Q: The target is the group 4 capsule polysaccharide lipoprotein GfcB/YjbF from Panacagrimonas perspica, possibly just one domain of it.

Its sequence: MGSVGLMSDTLALVGKGKGKGYPRTRDEVTALPYAQLGLGRGGLEGPRGILVLADVLGEELVWISGNRVHIVTLRGRVVRTTGLHSDFAGTSFRGEDLWDLTDPARAALSATSLERIVRIEPGQAPAVKMSSLFAADGEERIEILGEAIDTIRYREEIDVPEWRWKAVNQWWLDPRTRMAWRSVQHLTPDQPPLLLEILKRPA

The starting 77-residue minibinder: MDQKFINILVEFAIEGLEKGDKVKDTFLFTDEDIEEIKKRIKEKEPNLKFKIIYKIYAKKGDEYYASLIIELEDENQ

In silico complex, binder last:
Amino acid sequence: MGSVGLMSDTLALVGKGKGKGYPRTRDEVTALPYAQLGLGRGGLEGPRGILVLADVLGEELVWISGNRVHIVTLRGRVVRTTGLHSDFAGTSFRGEDLWDLTDPARAALSATSLERIVRIEPGQAPAVKMSSLFAADGEERIEILGEAIDTIRYREEIDVPEWRWKAVNQWWLDPRTRMAWRSVQHLTPDQPPLLLEILKRPA
Amino acid sequence: MDQKFINILVEFAIEGLEKGDKVKDTFLFTDEDIEEIKKRIKEKEPNLKFKIIYKIYAKKGDEYYASLIIELEDENQ
């Protein structure tokens, strides 16, 4: 079993919850002039924090908090992090990710796979290979800070043989743009999955 | 960059290129790292015609943040 460092990171992201457990209401989020990402650890009933969009590096979005947690997403997928118990220092991709499933016929086939090499820090751990299989998982109307959003769900079944570890990511994509409104992403077996929700879209 | 890690990236890239996939990297690379990756792909698979595309987003000390795309060339040059 891993260390308890993740609990410290979770506490650093916790604000006093408002709305669905976030430290800002929908009106407060809307009034602020920047994109905002909801980040939750420990499931729906755990505390949630808000990260702000601080930088855009090509297609990569850099989200930061006041407690030095940084999360970098590529089309909603976490590809780099700083300040977690175990961080992604970088990701290499081969195959198709969810944004490549814009063709409805391919999405219906549910045969898409993604291979990743992820470097984990701290330490000098070698690269870790992660395999993913995607399957469409129905439609769902979700609510984020009082806003109802129609989505298409996908499951991502992750297999990491090197760690004897399997996990299931969940994705809620916009049916038109395929932007990920919500996701639950497992990074490593020694920390809980991250809940990510778009609270205010980038301009 | 660690030599064992570079070999892992090279093998991963070769597997992708052989399937016709684009291989995207978000790791920090120096110019020396990029040239070493290119060299090793050419050494291991001399018949593959490929290109490496990158953007340098930021310089952090001697390190760069870059998207790195490795893909087959379409032209026979």

Where does the binder sit?

A: Its first strand pairs with the target strand running from Thr91 to Phe93, and its first helix lies across target Arg94, Ile117, Arg119 and Ala127. All structures and binding effects here are computed predictions, not laboratory measurements.

Q: Each round mutates the incumbent, the best design so far. Tell me first whether S67K affects binding.

A: It seems to: predicted binding weakens. On the binder's third strand, Ser67 grazes target Glu60, whereas lysine grazes target Glu59 without forming a salt bridge. Contacts shift elsewhere too, but none clearly explains the loss.

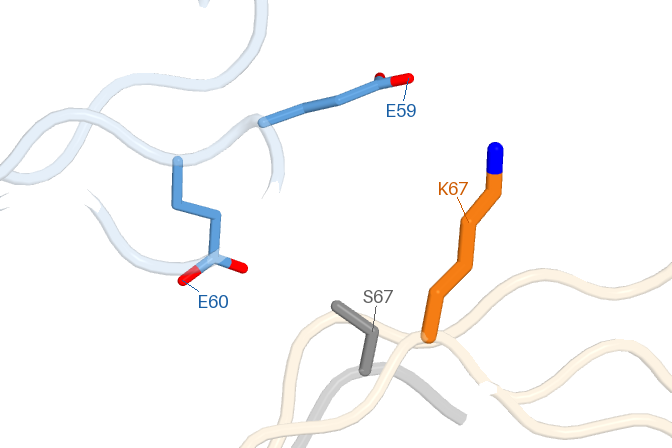
S67K beside target Glu59 and Glu60, with the old side chain gray, the new one orange and target residues blue. These views use one predicted model apiece and draw its polar contacts as dashes; a bond that most other predictions lack is treated as absent in the text.

Q: Does G16Q+D21E give the target a stronger partner?

A: No, a far weaker one is predicted. Binder Gly16, in the helix, and Asp21, in the following loop, both lie against target Arg94. The variant cannot be placed reliably, so crowding by the larger side chains is only a guess.

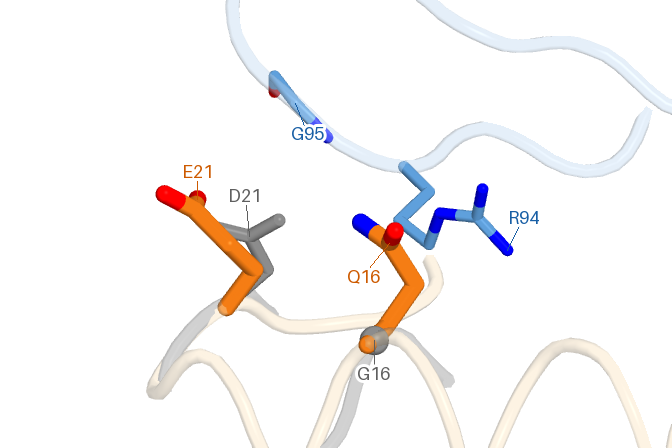
G16Q+D21E laid onto the earlier pose, near target Arg94 and Gly95.

Q: Label F5N+E15R as gain, loss or neutral.

A: A predicted loss. In the binder's helix, Phe5 rests against target Arg119 and Ala127; asparagine trades that for a hydrogen bond to the latter's backbone. Binder Glu15 forms a salt bridge with target Arg94, which arginine cannot keep. Either mutation could be responsible.

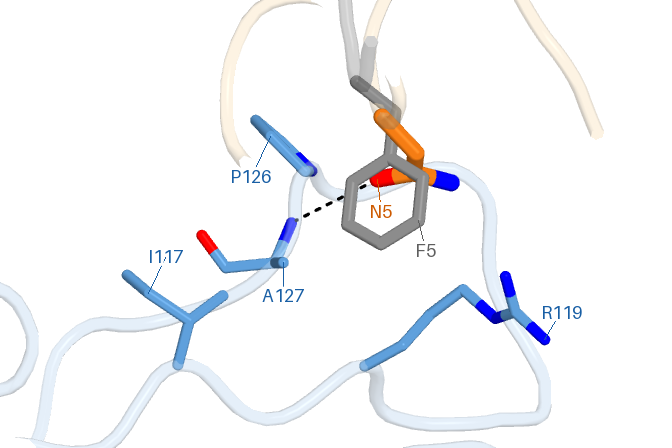
F5N among target Ile117, Arg119, Pro126 and Ala127.

Q: Is V23P+F27M a gain-of-affinity pair?

A: No, it reduces modelled affinity. Both sit in the binder's first strand. Phe27 covers target Gly90 through Ser92, Ile117 and Arg119, while methionine keeps only Gly90. Binder position 23 makes little contact either way, but proline might strain the strand.

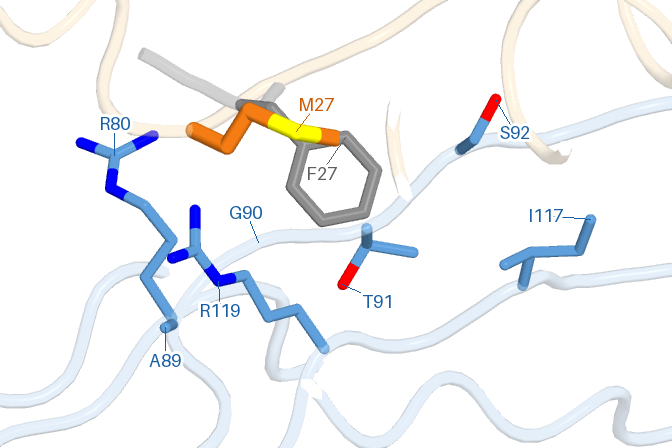
F27M facing target Gly90, Thr91, Ser92, Ile117 and Arg119.

Q: Say the binder carries F5Y+E15D. Gain, loss or no real change?

A: A computed loss. Binder Tyr5 keeps the ring's contacts, adds target Ile117 and hydrogen-bonds to target Ser92, while binder Asp15 retains the salt bridge. Some contacts slip at binder Ile8, Thr26 and Phe27, but the cause is unclear.

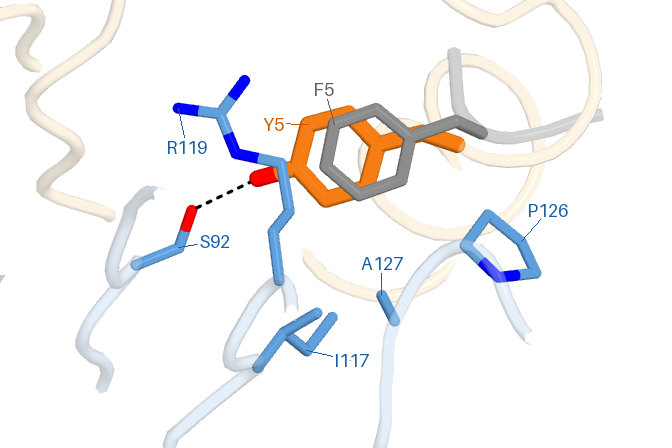
F5Y with target Ser92, Ile117, Arg119 and Ala127.

Q: Tell me whether D21Q affects binding.

A: It appears to: predicted binding improves, making this the incumbent. The binder's loop residue leans on target Arg94 before and after, and binder Tyr65 now meets target Arg80. Why removing a negative charge beside arginine helps is not evident from the contacts.

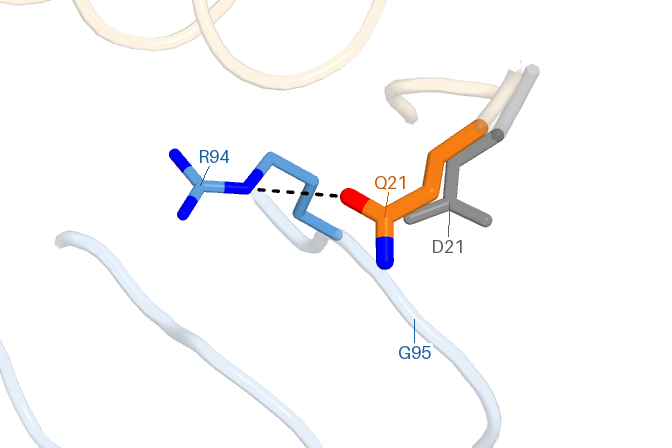
D21Q next to target Arg94 and Gly95.

Q: Does F12L+D25N make a stronger partner than that incumbent?

A: No, a much weaker one in the model, with no dependable placement. Binder Phe12 reaches from the helix across target Ser92 through Arg94 and Glu115 through Ile117, and binder Asp25 hydrogen-bonds to target Ser92. Leucine may be too small to span both target strands, though the two mutations cannot be separated.

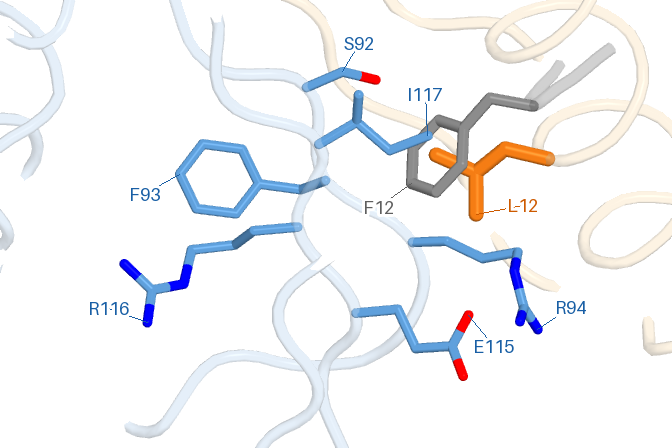
F12L over target Ser92 through Arg94 and Glu115 through Ile117.

Q: How would you label F27M alone?

A: Neutral, as predicted, so it is not kept. Methionine gives up the ring's packing along target Ala89 through Ser92, and binder Thr26 loses its pairing with target Thr91. New hydrogen bonds, from binder Thr26 and Tyr65 to target Glu60 and Arg80 respectively, may compensate. This casts suspicion on the earlier proline, although the background differs.

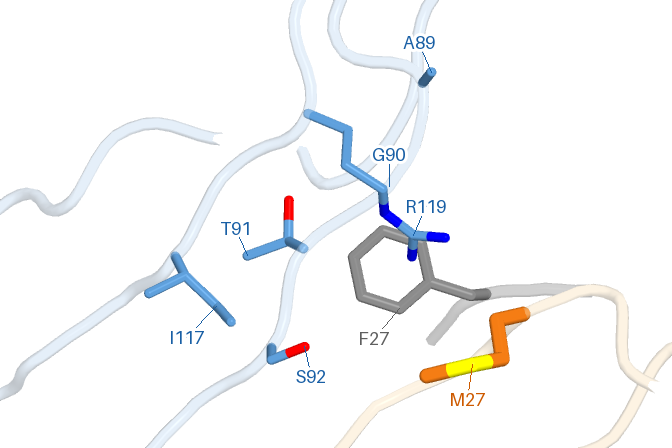
F27M alongside target Ala89 through Ser92 and Arg119.

Q: Does K24Y+F27Y raise affinity?

A: Yes, predicted affinity improves, and both mutations carry forward. In the first strand, binder Tyr24 keeps lysine's backbone pairing and packing with target Phe93 but loses its salt bridge to target Glu59. Binder Tyr27 adds hydrogen bonds to target Ser92 and the backbone of target Ile117. That hydroxyl may help, but neither mutation is tested alone.

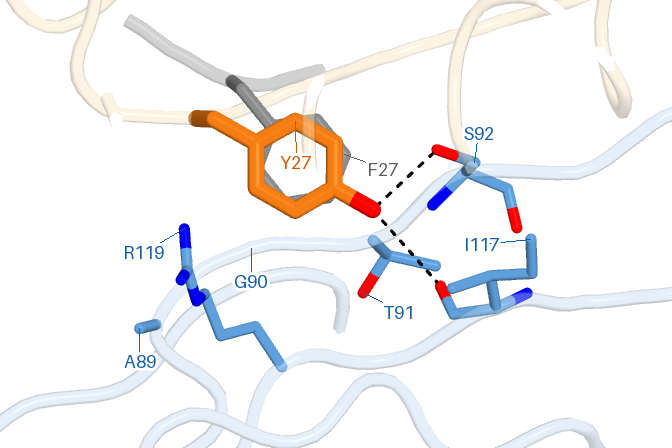
F27Y against target Gly90, Thr91, Ser92 and Ile117.

Q: Suppose F5H+L9A goes in. Gain, loss or no real change?

A: A modelled loss. Binder His5 hydrogen-bonds to target Arg119 but lacks phenylalanine's contact with target Ala127. Position 9, one helical turn along, hardly reaches the target as leucine or alanine. Binder Phe12 also leaves target Glu115 and Arg116, suggesting a less well seated helix.

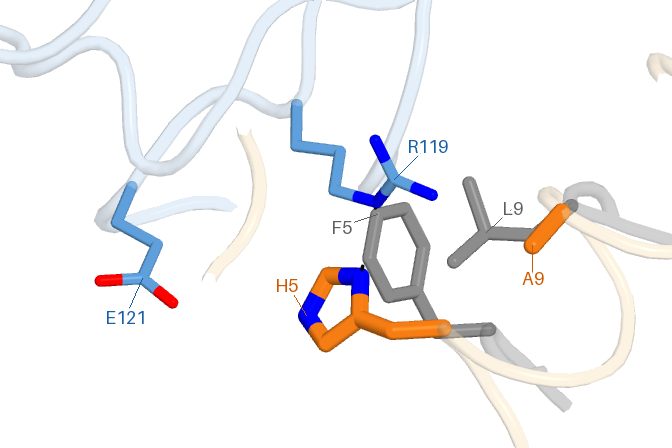
F5H+L9A near target Arg119 and Glu121, with the old binder laid onto the new pose.

Q: Tell me whether D25E+Y65H affects binding.

A: It seems to: computed binding weakens. Binder Glu25 touches target Ser92 without aspartate's hydrogen bond, perhaps because it is too long. On the third strand, binder His65 replaces tyrosine's packing against target Arg80 with a hydrogen bond. Either exchange could be costly.

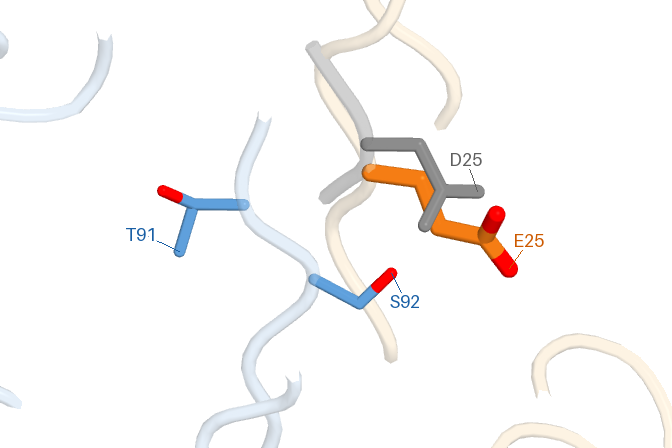
D25E beside target Thr91 and Ser92.

Q: Would Y24E+Y57F give the target a stronger partner?

A: No, a far weaker one is expected. Binder Glu24 keeps the backbone pairing with target Phe93 but loses the ring's packing, plausibly leaving a charge on a hydrophobic patch. On the second strand, binder Phe57 still touches target Leu57 and adds target Gly58, so Y24E is the likelier cause, though unproven.

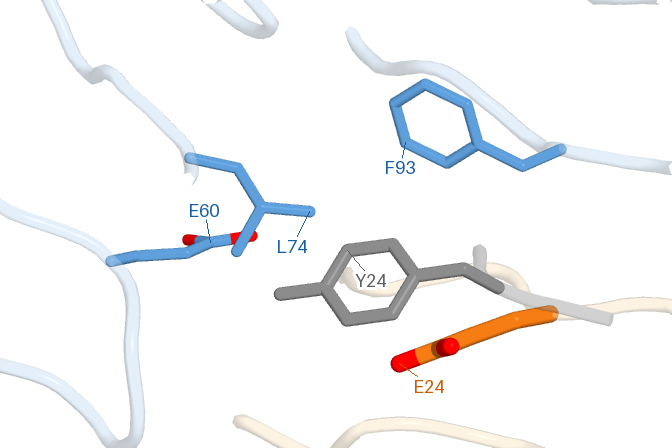
Y24E among target Glu60, Leu74 and Phe93.

Q: Label T26Y as gain, loss or neutral.

A: A predicted loss. Binder Thr26 pairs backbone to backbone with target Thr91. Tyrosine loses that bond, lying against target Glu60 and Leu74 while its backbone bonds to target Arg80. The ring may fit poorly here, since losing the same pairing is tolerated with F27M.

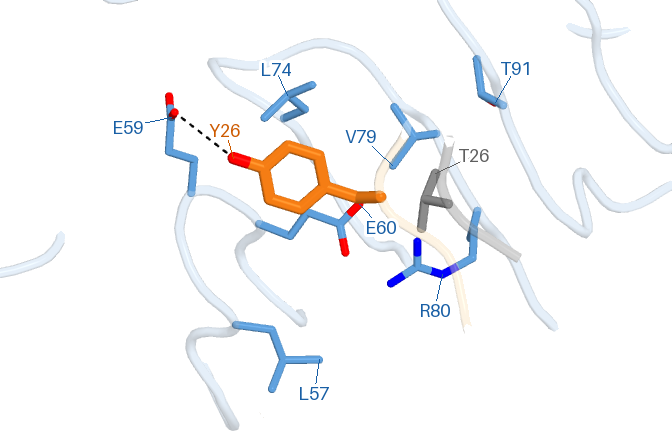
T26Y with target Glu60, Leu74, Arg80 and Thr91.

Q: Is F5N alone a gain-of-affinity mutation?

A: No, modelled affinity falls sharply. Asparagine again swaps packing against target Arg119 and Ala127 for a hydrogen bond to the target backbone, and binder Tyr27 loses its hold on target Ser92. A small polar group apparently cannot replace this ring.

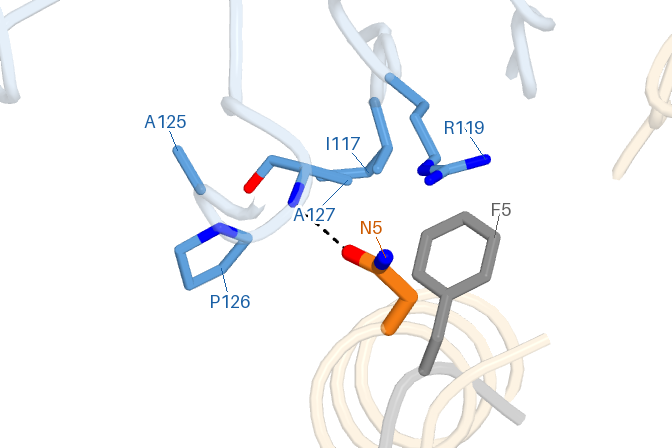
F5N near target Arg119 and Ala125 through Ala127.

Q: Say F12Y+Y27G is introduced. Gain, loss or no real change?

A: A predicted gain, and the new incumbent. Binder Tyr12 keeps most of phenylalanine's packing and hydrogen-bonds to the backbones of target Arg94 and Glu115. Binder Gly27 surrenders the ring's contacts, while binder Lys22 gains backbone pairing with target Gly95, and binder Lys4 and Ile8 reach target Pro126. The new hydroxyl and longer pairing may outweigh the missing ring, but the credit belongs to the pair.

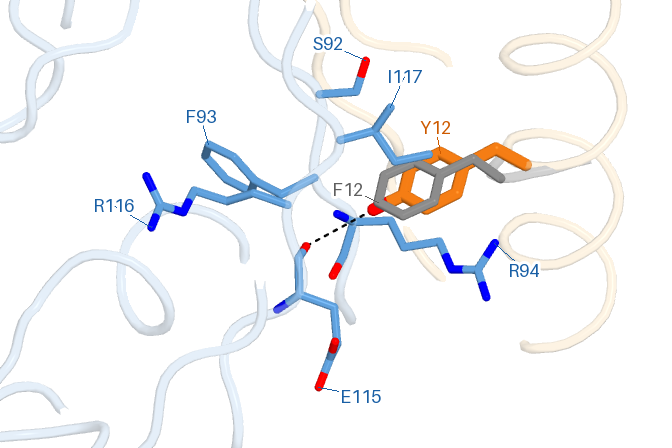
F12Y across target Ser92 through Arg94 and Glu115 through Ile117.

Q: Tell me whether K19D affects binding.

A: It seems to: predicted binding weakens greatly. Lys19, in the binder's helix, sits near the like charge of target Arg94, and aspartate turns that into a salt bridge. Binder Tyr12 loses its backbone hydrogen bond to that arginine, but the contacts do not explain so large a drop.

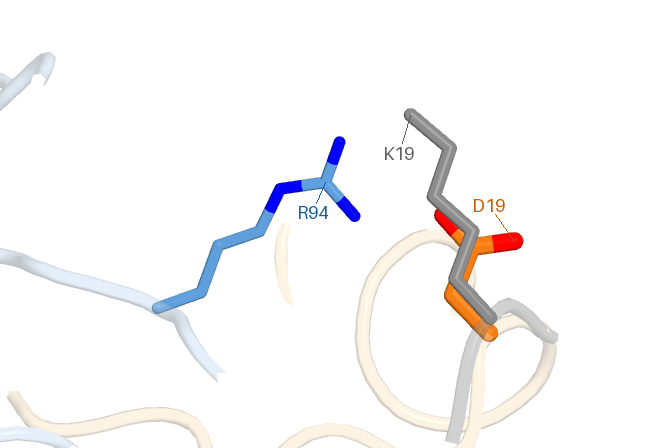
K19D beside target Arg94.

Q: Which design comes out best overall?

A: The one carrying F12Y+D21Q+K24Y+F27G, predicted to bind far better than the start, with a confidently modelled interface.

Its sequence: MDQKFINILVEYAIEGLEKGQKVYDTGLFTDEDIEEIKKRIKEKEPNLKFKIIYKIYAKKGDEYYASLIIELEDENQ

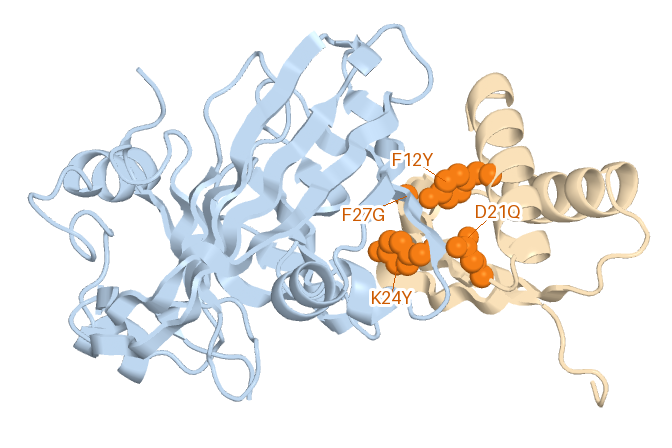
The final complex, with the target pale blue, the binder pale orange and side chains that differ from the start as orange spheres.

Q: What does this target want from a binder?

A: The predictions favor a strand paired with target Thr91, Phe93 and Gly95, beside a helix bearing aromatic side chains. In that helix, they prefer Phe5 against target Arg119 and Ala127, and Tyr12 spanning two target strands. Binder Glu15, Lys19 and neutral Gln21 surround target Arg94.

Along the binder's strand, they favor Tyr24 on the hydrophobic patch of target Leu74, Phe93, Leu98 and Trp99, followed by short, hydrogen-bonding Asp25 and Thr26. Binder position 27 can do without a ring, at least alongside Tyr12. Several of these preferences rest on paired mutations.

The clearest changes to avoid in the binder are asparagine at 5, aspartate at 19, tyrosine at 26 and lysine at 67. An added hydrogen bond or salt bridge does not by itself mean better predicted binding.